# Tuning a minibinder against a MerR family regulator

The target is a MerR family transcriptional regulator from Lactobacillaceae.

Target sequence: MNINEVSKKLDISKDTLRYWEKIGLLSPVKRNASGYRDYSERDANWVYYIKALRNAGMSIERLLEFVHLYLKDIDDLDRRKQLLIEQRKELQDEIAKRQETVDYLTFKIDHFEEHVMNQKDENKGE

Starting minibinder: MKSITVKRENFIATYTEIKGKYFFIVWIKDKDDYQNNKGVELDKPLTEEEMIEKAEKVLKKVQ

Every structure and outcome here is a computed prediction, and none comes from a binding measurement.

## Around the target's E61 and P28

Round 1 tries I18→M in the binder's second strand, where the isoleucine rests against I60 and E61 on a target helix. The variant is predicted to bind less tightly than the baseline, which is the starting design. Methionine reaches the same residues, but the binder's M1 loses touch with target I60. A rigid, branched side chain may hold this patch together better than a flexible one.

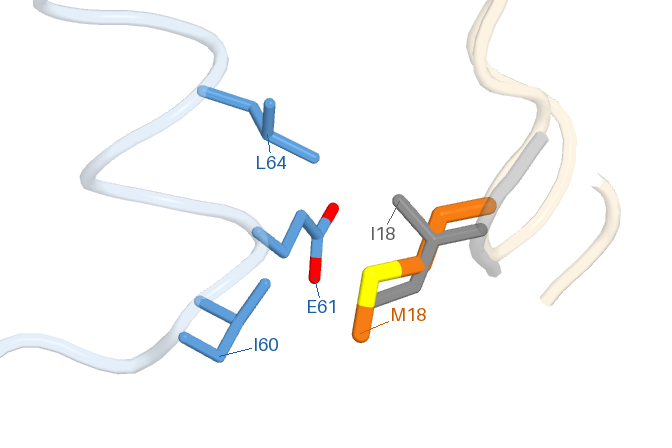
I18→M beside target I60, E61 and L64, with the old side chain in gray, the new one in orange and target residues in blue. These views use one predicted model apiece and draw its polar contacts as dashes; some don't hold up in repeat predictions, and the text doesn't count them.

Round 2 makes Y34→W in the binder's fourth strand, replacing a ring that lies against P28 in a target loop. Interaction with the target is expected to be disfavored. Tryptophan still meets P28, but binder W27 leaves target G24, binder Q35 loses its hydrogen bond to target R42, and binder E41 no longer nestles against target K72. The larger ring probably nudges the binder out of position.

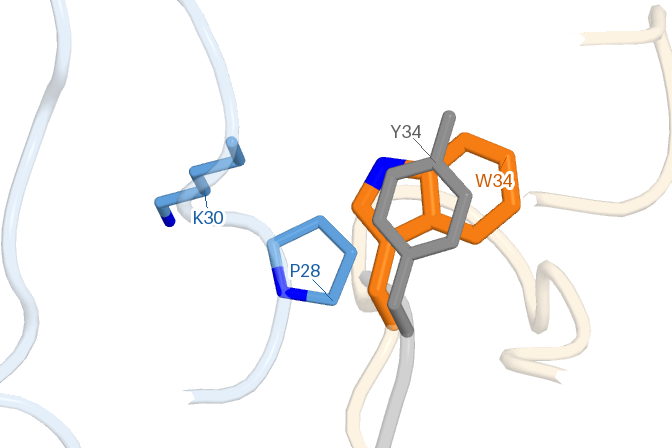
Y34→W with target P28 and K30.

Round 3 evaluates K19→M, at a binder loop lysine that leans on target E61 and forms a salt bridge with it. The result is a far looser binder in the prediction, with no reliable placement on the target. Methionine may be too greasy for this charged spot, but without a dependable structure that is only a guess.

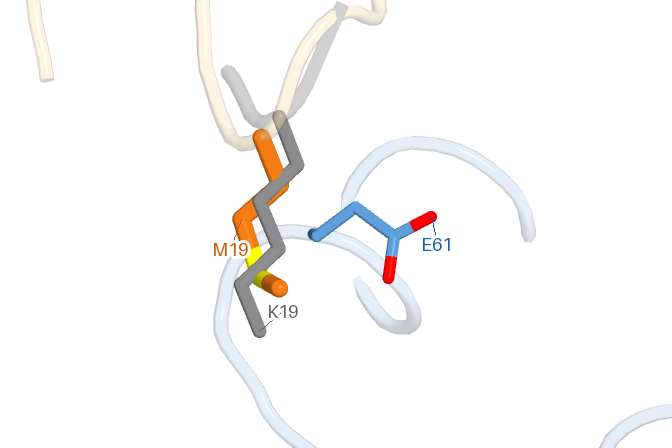
K19→M next to target E61.

## Near the target's K22 and I23

Round 4 pairs S3→D with D32→T. The binder's S3, in the first strand, hydrogen-bonds to the backbone of target K22, while its loop residue D32 only grazes target K30. With both engineered in, the target is expected to find the binder a much looser partner. No trustworthy arrangement of the complex emerges. Aspartate could sit badly near a backbone carbonyl, but the two replacements cannot be judged separately.

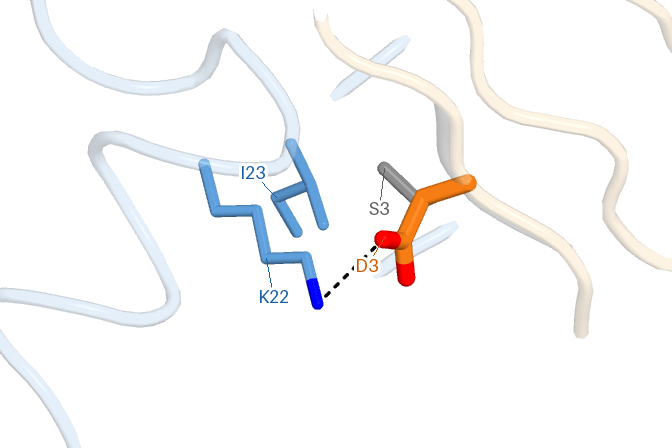
S3→D with target K22 and I23.

Round 5 brings T16→Y to the binder's second strand, where threonine hydrogen-bonds to the backbone of target I23 and touches target L64. The computation predicts greatly weakened binding, and the binder finds no convincing position. Threonine offers both a hydroxyl and a methyl in very little space, so tyrosine is probably too bulky to substitute.

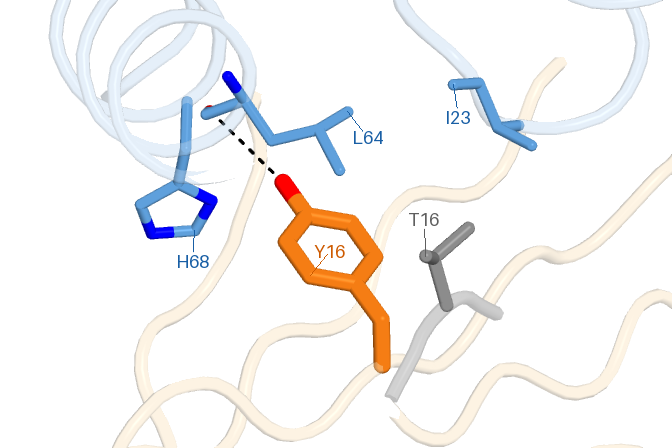
T16→Y among target I23, L64 and H68.

## The P28 loop and the binder's N-terminus

For round 6, consider Y34→N, which removes the binder ring lying against target P28. It tends to leave predicted binding about where it is, and the baseline stays. Asparagine makes no lasting contact with the target, and binder M1 slips off target I60. Together with round 2, this suggests that the ring contributes little here, while extra bulk can get in the way.

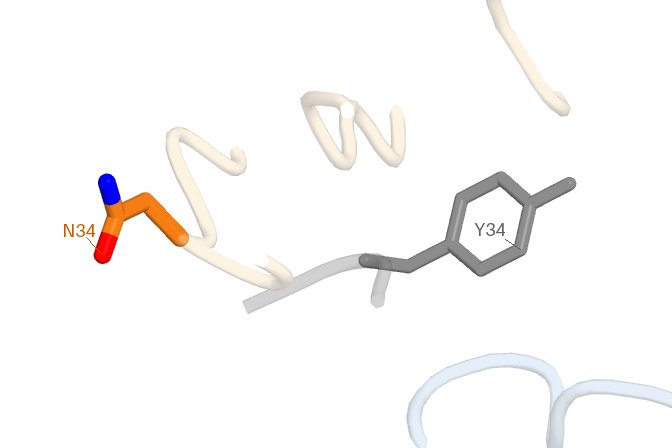
Y34→N, with the old binder overlaid on the new pose and no target residue near enough to draw.

Round 7 tests M1→W at the binder's N-terminus, where methionine touches target Y19 and I60. The modelled complex is much weaker than the baseline's. Tryptophan keeps Y19 but trades I60 for target I23, and the distant binder E41 loses its close fit against target K72. A broad, stiff ring may adapt poorly to this hydrophobic patch, though these modest shifts hardly explain so large a drop.

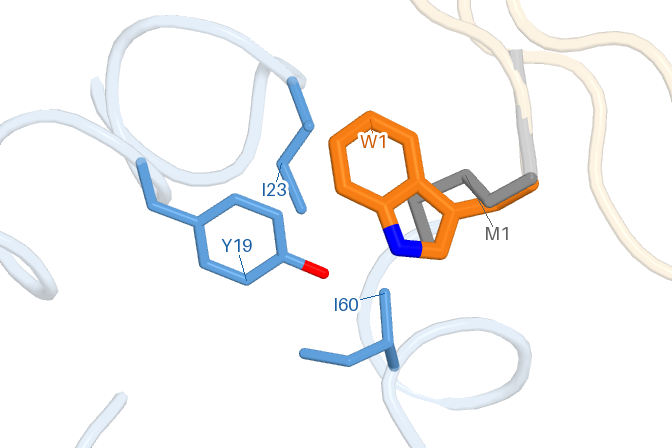
M1→W with target Y19, I23 and I60.

## The target's L71 to D73 stretch and the neighboring W27 site

Round 8 makes K38→R in the binder's fourth strand, where lysine forms a salt bridge with D73 in a target loop. Interaction is predicted to be favored, and this variant becomes the baseline. Arginine rests against D73 with no salt bridge. Binder M1 leaves target I60, binder G39 loses its backbone hydrogen bond to target L71, and binder E41 sits less closely against target K72. The contacts do not explain the gain.

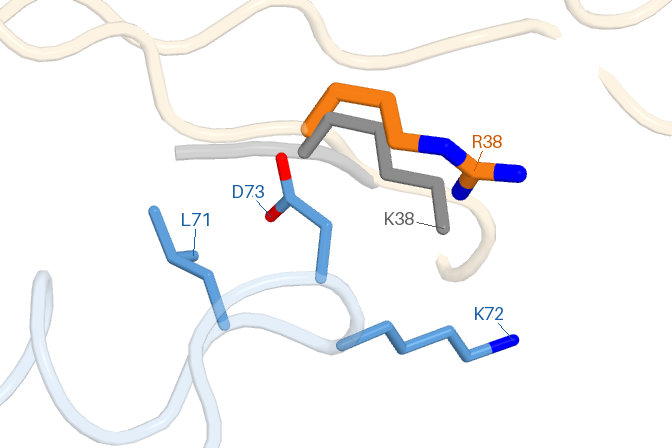
K38→R beside target L71, K72 and D73.

Round 9 evaluates G39→L next door, at a binder glycine whose backbone now hydrogen-bonds to target D73. The model gives a looser binder than the K38→R baseline. Leucine reaches target H68 and K72, while binder T14 meets target G24 and binder Q35 bonds to target D43. However, the D73 bond goes, as do binder S3's bond to target K22 and binder I18's contact with target I60. Glycine probably lets the backbone approach more closely.

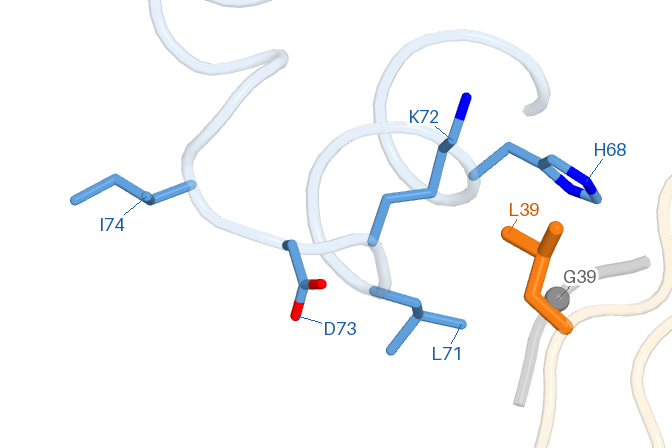
G39→L with target H68, L71, K72, D73 and I74.

Round 10 turns to W27→M in the binder's third strand, where tryptophan spreads across G24, L26, S27 and P28 of a target loop. The target is expected to find this a much looser partner. Methionine keeps only S27 and P28. New contacts elsewhere, from binder T14, N37 and G39 to target I23, S27 and L71 respectively, do not compensate. A slender chain apparently cannot cover what the flat double ring does.

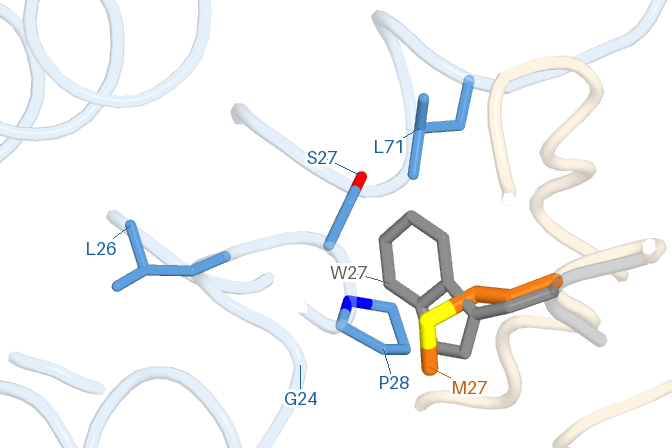
W27→M with target G24, L26, S27, P28 and L71.

Round 11 tries N37→G in the binder's fourth strand, where asparagine contacts target L71 and hydrogen-bonds to the backbone of target K72. The computation predicts stronger binding, so N37→G joins K38→R in the baseline. Glycine only brushes L71, but binder G39 regains its backbone bond to that residue and binder Q35 bonds to target D43, while binder T5 loses its bond to target K22. Removing the side chain may let the strand settle better.

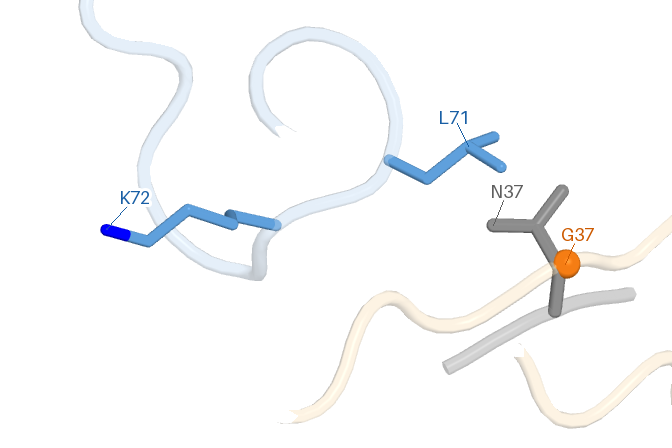
N37→G next to target L71 and K72.

For round 12, consider W27→Y, where the binder's tryptophan now touches target L71 as well as G24, L26, S27 and P28. This tends to worsen predicted binding. Like methionine, tyrosine holds only S27 and P28, though the penalty is smaller, against a different baseline. An aromatic ring may help, but tryptophan's full breadth seems necessary to span the site.

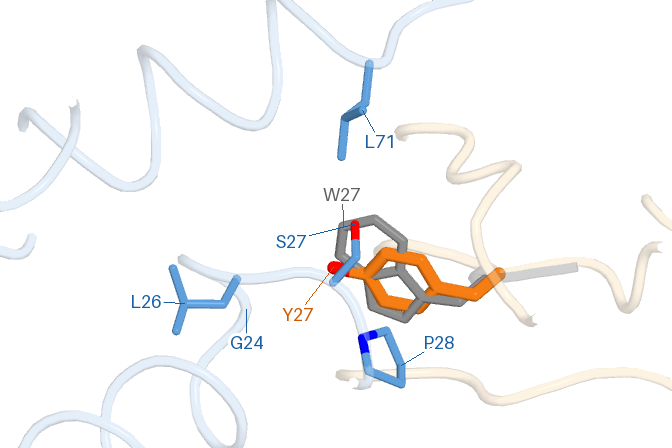
W27→Y with target G24, L26, S27, P28 and L71.

## The target's K22 to G24 stretch and R42

Round 13 combines S3→V and Q35→Y. Binder S3 hydrogen-bonds to the backbone of target K22, and Q35, in the fourth strand, bonds to target R42 and D43. The complex is predicted to be tighter than the baseline's, and both replacements are carried forward.

Valine lies against target K22 and I23, while tyrosine covers target P28 and bonds to R42 through its own backbone. Binder Y34 moves from P28 to target K30, which binder D32 also engages. Binder M1 swaps target Y19 for I23, and binder I25 leaves target G24. Added nonpolar contact is a plausible cause, but neither replacement can be credited alone.

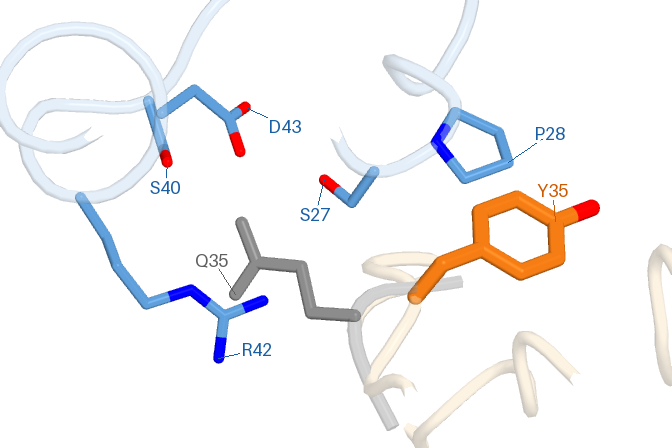
Q35→Y with target S27, P28, S40, R42 and D43.

Round 14 pairs T14→L with G37→N. Binder T14, in the second strand, skims target K22, I23 and G24, and G37 lightly touches target L71. Interaction is expected to be strongly disfavored. Leucine meets I23, asparagine just reaches target D73, and binder N36 picks up L71. Meanwhile binder V3, T16 and W27 lose contact with target K22, L64 and G24 respectively. Leucine may wedge the surfaces apart, but the pair also undoes round 11, so the blame cannot be assigned.

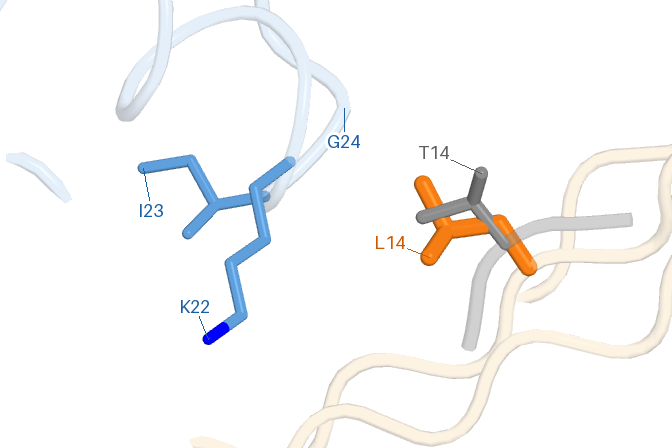
T14→L with target K22, I23 and G24.

## The charged rim and the target's L71

Round 15 evaluates D33→E in the binder's fourth strand, where aspartate rests against K30 in a target loop. The result is modelled as about as tight a binder as the baseline, which stays. Glutamate forms a salt bridge with K30, but binder D32 loses its bond there, and binder Y34 returns to target P28 from K30 and S40. Binder M1 and Y35 gain target Y19 and S40 respectively. These exchanges may simply cancel.

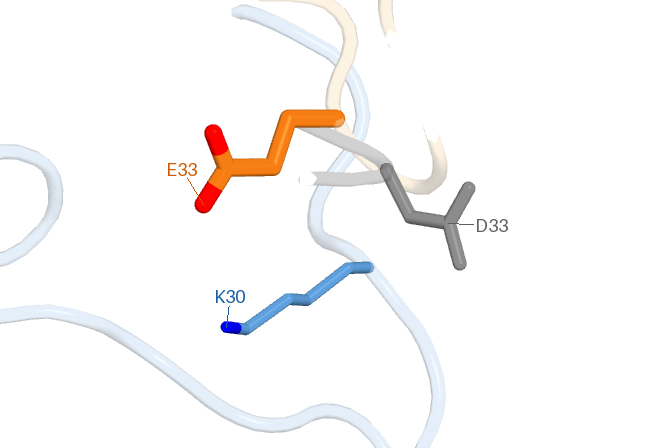
D33→E beside target K30.

Round 16 combines K19→E and E41→T in the binder's loops, where the old residues form salt bridges with target E61 and K72 respectively. The target is expected to find an essentially unchanged partner, and the baseline stays. E19 touches E61 despite their like charges, and T41 hydrogen-bonds to K72. Binder T14 and I25 gain target I23 and G24 respectively, while binder Y35 and N36 lose their bonds to target R42.

Neither salt bridge looks essential, although the replacements could offset each other. Loss of the positive charge is therefore a poor explanation for round 3, and position 19 may just prefer a polar residue.

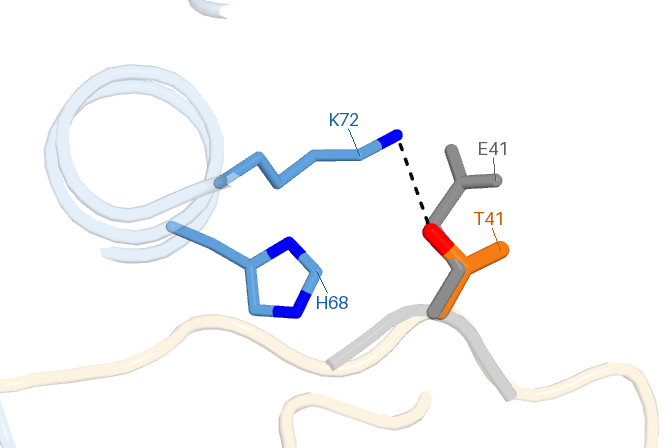
E41→T with target H68 and K72.

Round 17 tries I25→N in the binder's third strand, where isoleucine sits against L71 on a target helix. The computation predicts sharply weakened binding and yields no dependable complex. Asparagine is similar in size but polar, so it likely pays for shedding water beside leucine without finding a hydrogen-bond partner.

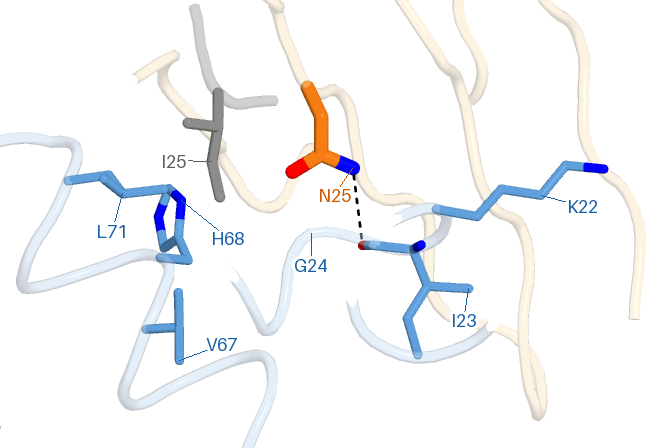
I25→N among target K22, I23, G24, V67, H68 and L71.

For round 18, consider D33→G, which strips away the binder side chain resting on target K30. It tends to leave predicted binding alone, and the baseline stays. Glycine hardly reaches K30, binder D32 and Y34 shift as in round 15, and binder M1 and T14 gain target Y19 and I23 respectively. With both glutamate and glycine tolerated, this side chain seems to matter little.

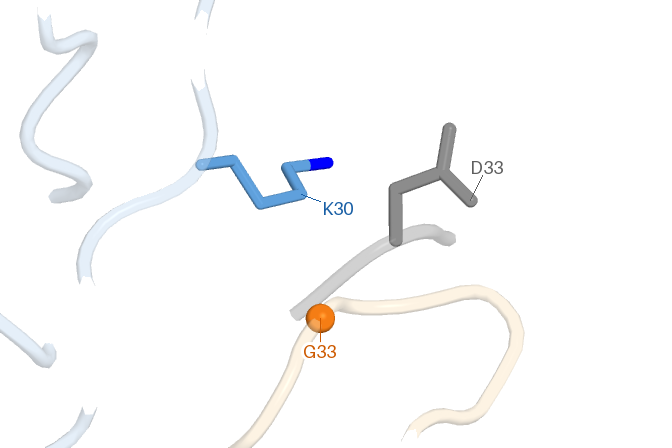
D33→G beside target K30.

## What the target wants from a binder

The best design overall comes from round 13. It carries S3→V, Q35→Y, N37→G and K38→R, and is predicted to bind far better than the start, with a confidently modelled interface.

Final sequence: MKVITVKRENFIATYTEIKGKYFFIVWIKDKDDYYNGRGVELDKPLTEEEMIEKAEKVLKKVQ

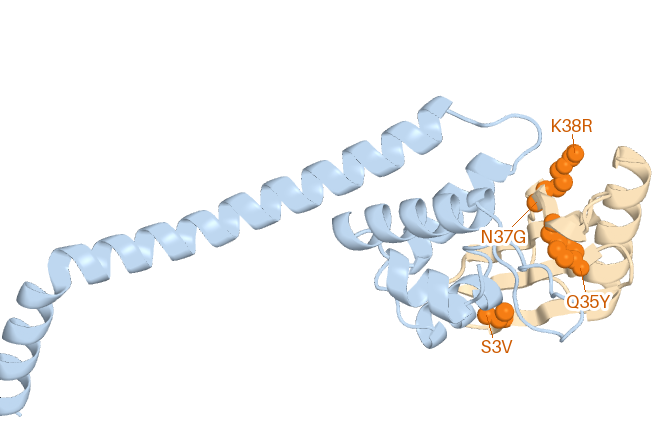
The whole final complex, with the target in pale blue, the binder in pale orange and side chains that differ from the start as orange spheres.

The predictions favor a closely fitted center: binder W27 spanning the target's G24 to P28 loop, hydrophobic I25 against target L71, and small, hydrogen-bonding T16 by target I23 and L64. They also prefer binder M1 to tryptophan and I18 to methionine. Binder F23 lies against target L64, E65 and H68, and binder K21 forms salt bridges with target E61 and E65, but neither is tested.

Near target L71, the predictions favor glycine at binder positions 37 and 39, probably for a close backbone approach, and arginine at 38 for reasons that remain unclear. Binder V3 against target K22 and I23, and Y35 over target P28, are favored as a pair.

The rim looks more forgiving: binder position 33 tolerates glutamate or glycine, 34 tolerates asparagine when tested on the starting design, and an added salt bridge brings no predicted gain. The things to avoid, going by the predictions, are extra bulk at binder positions 1, 16, 34 and 39, methionine at 19, a polar residue at 25, and anything smaller than tryptophan at 27.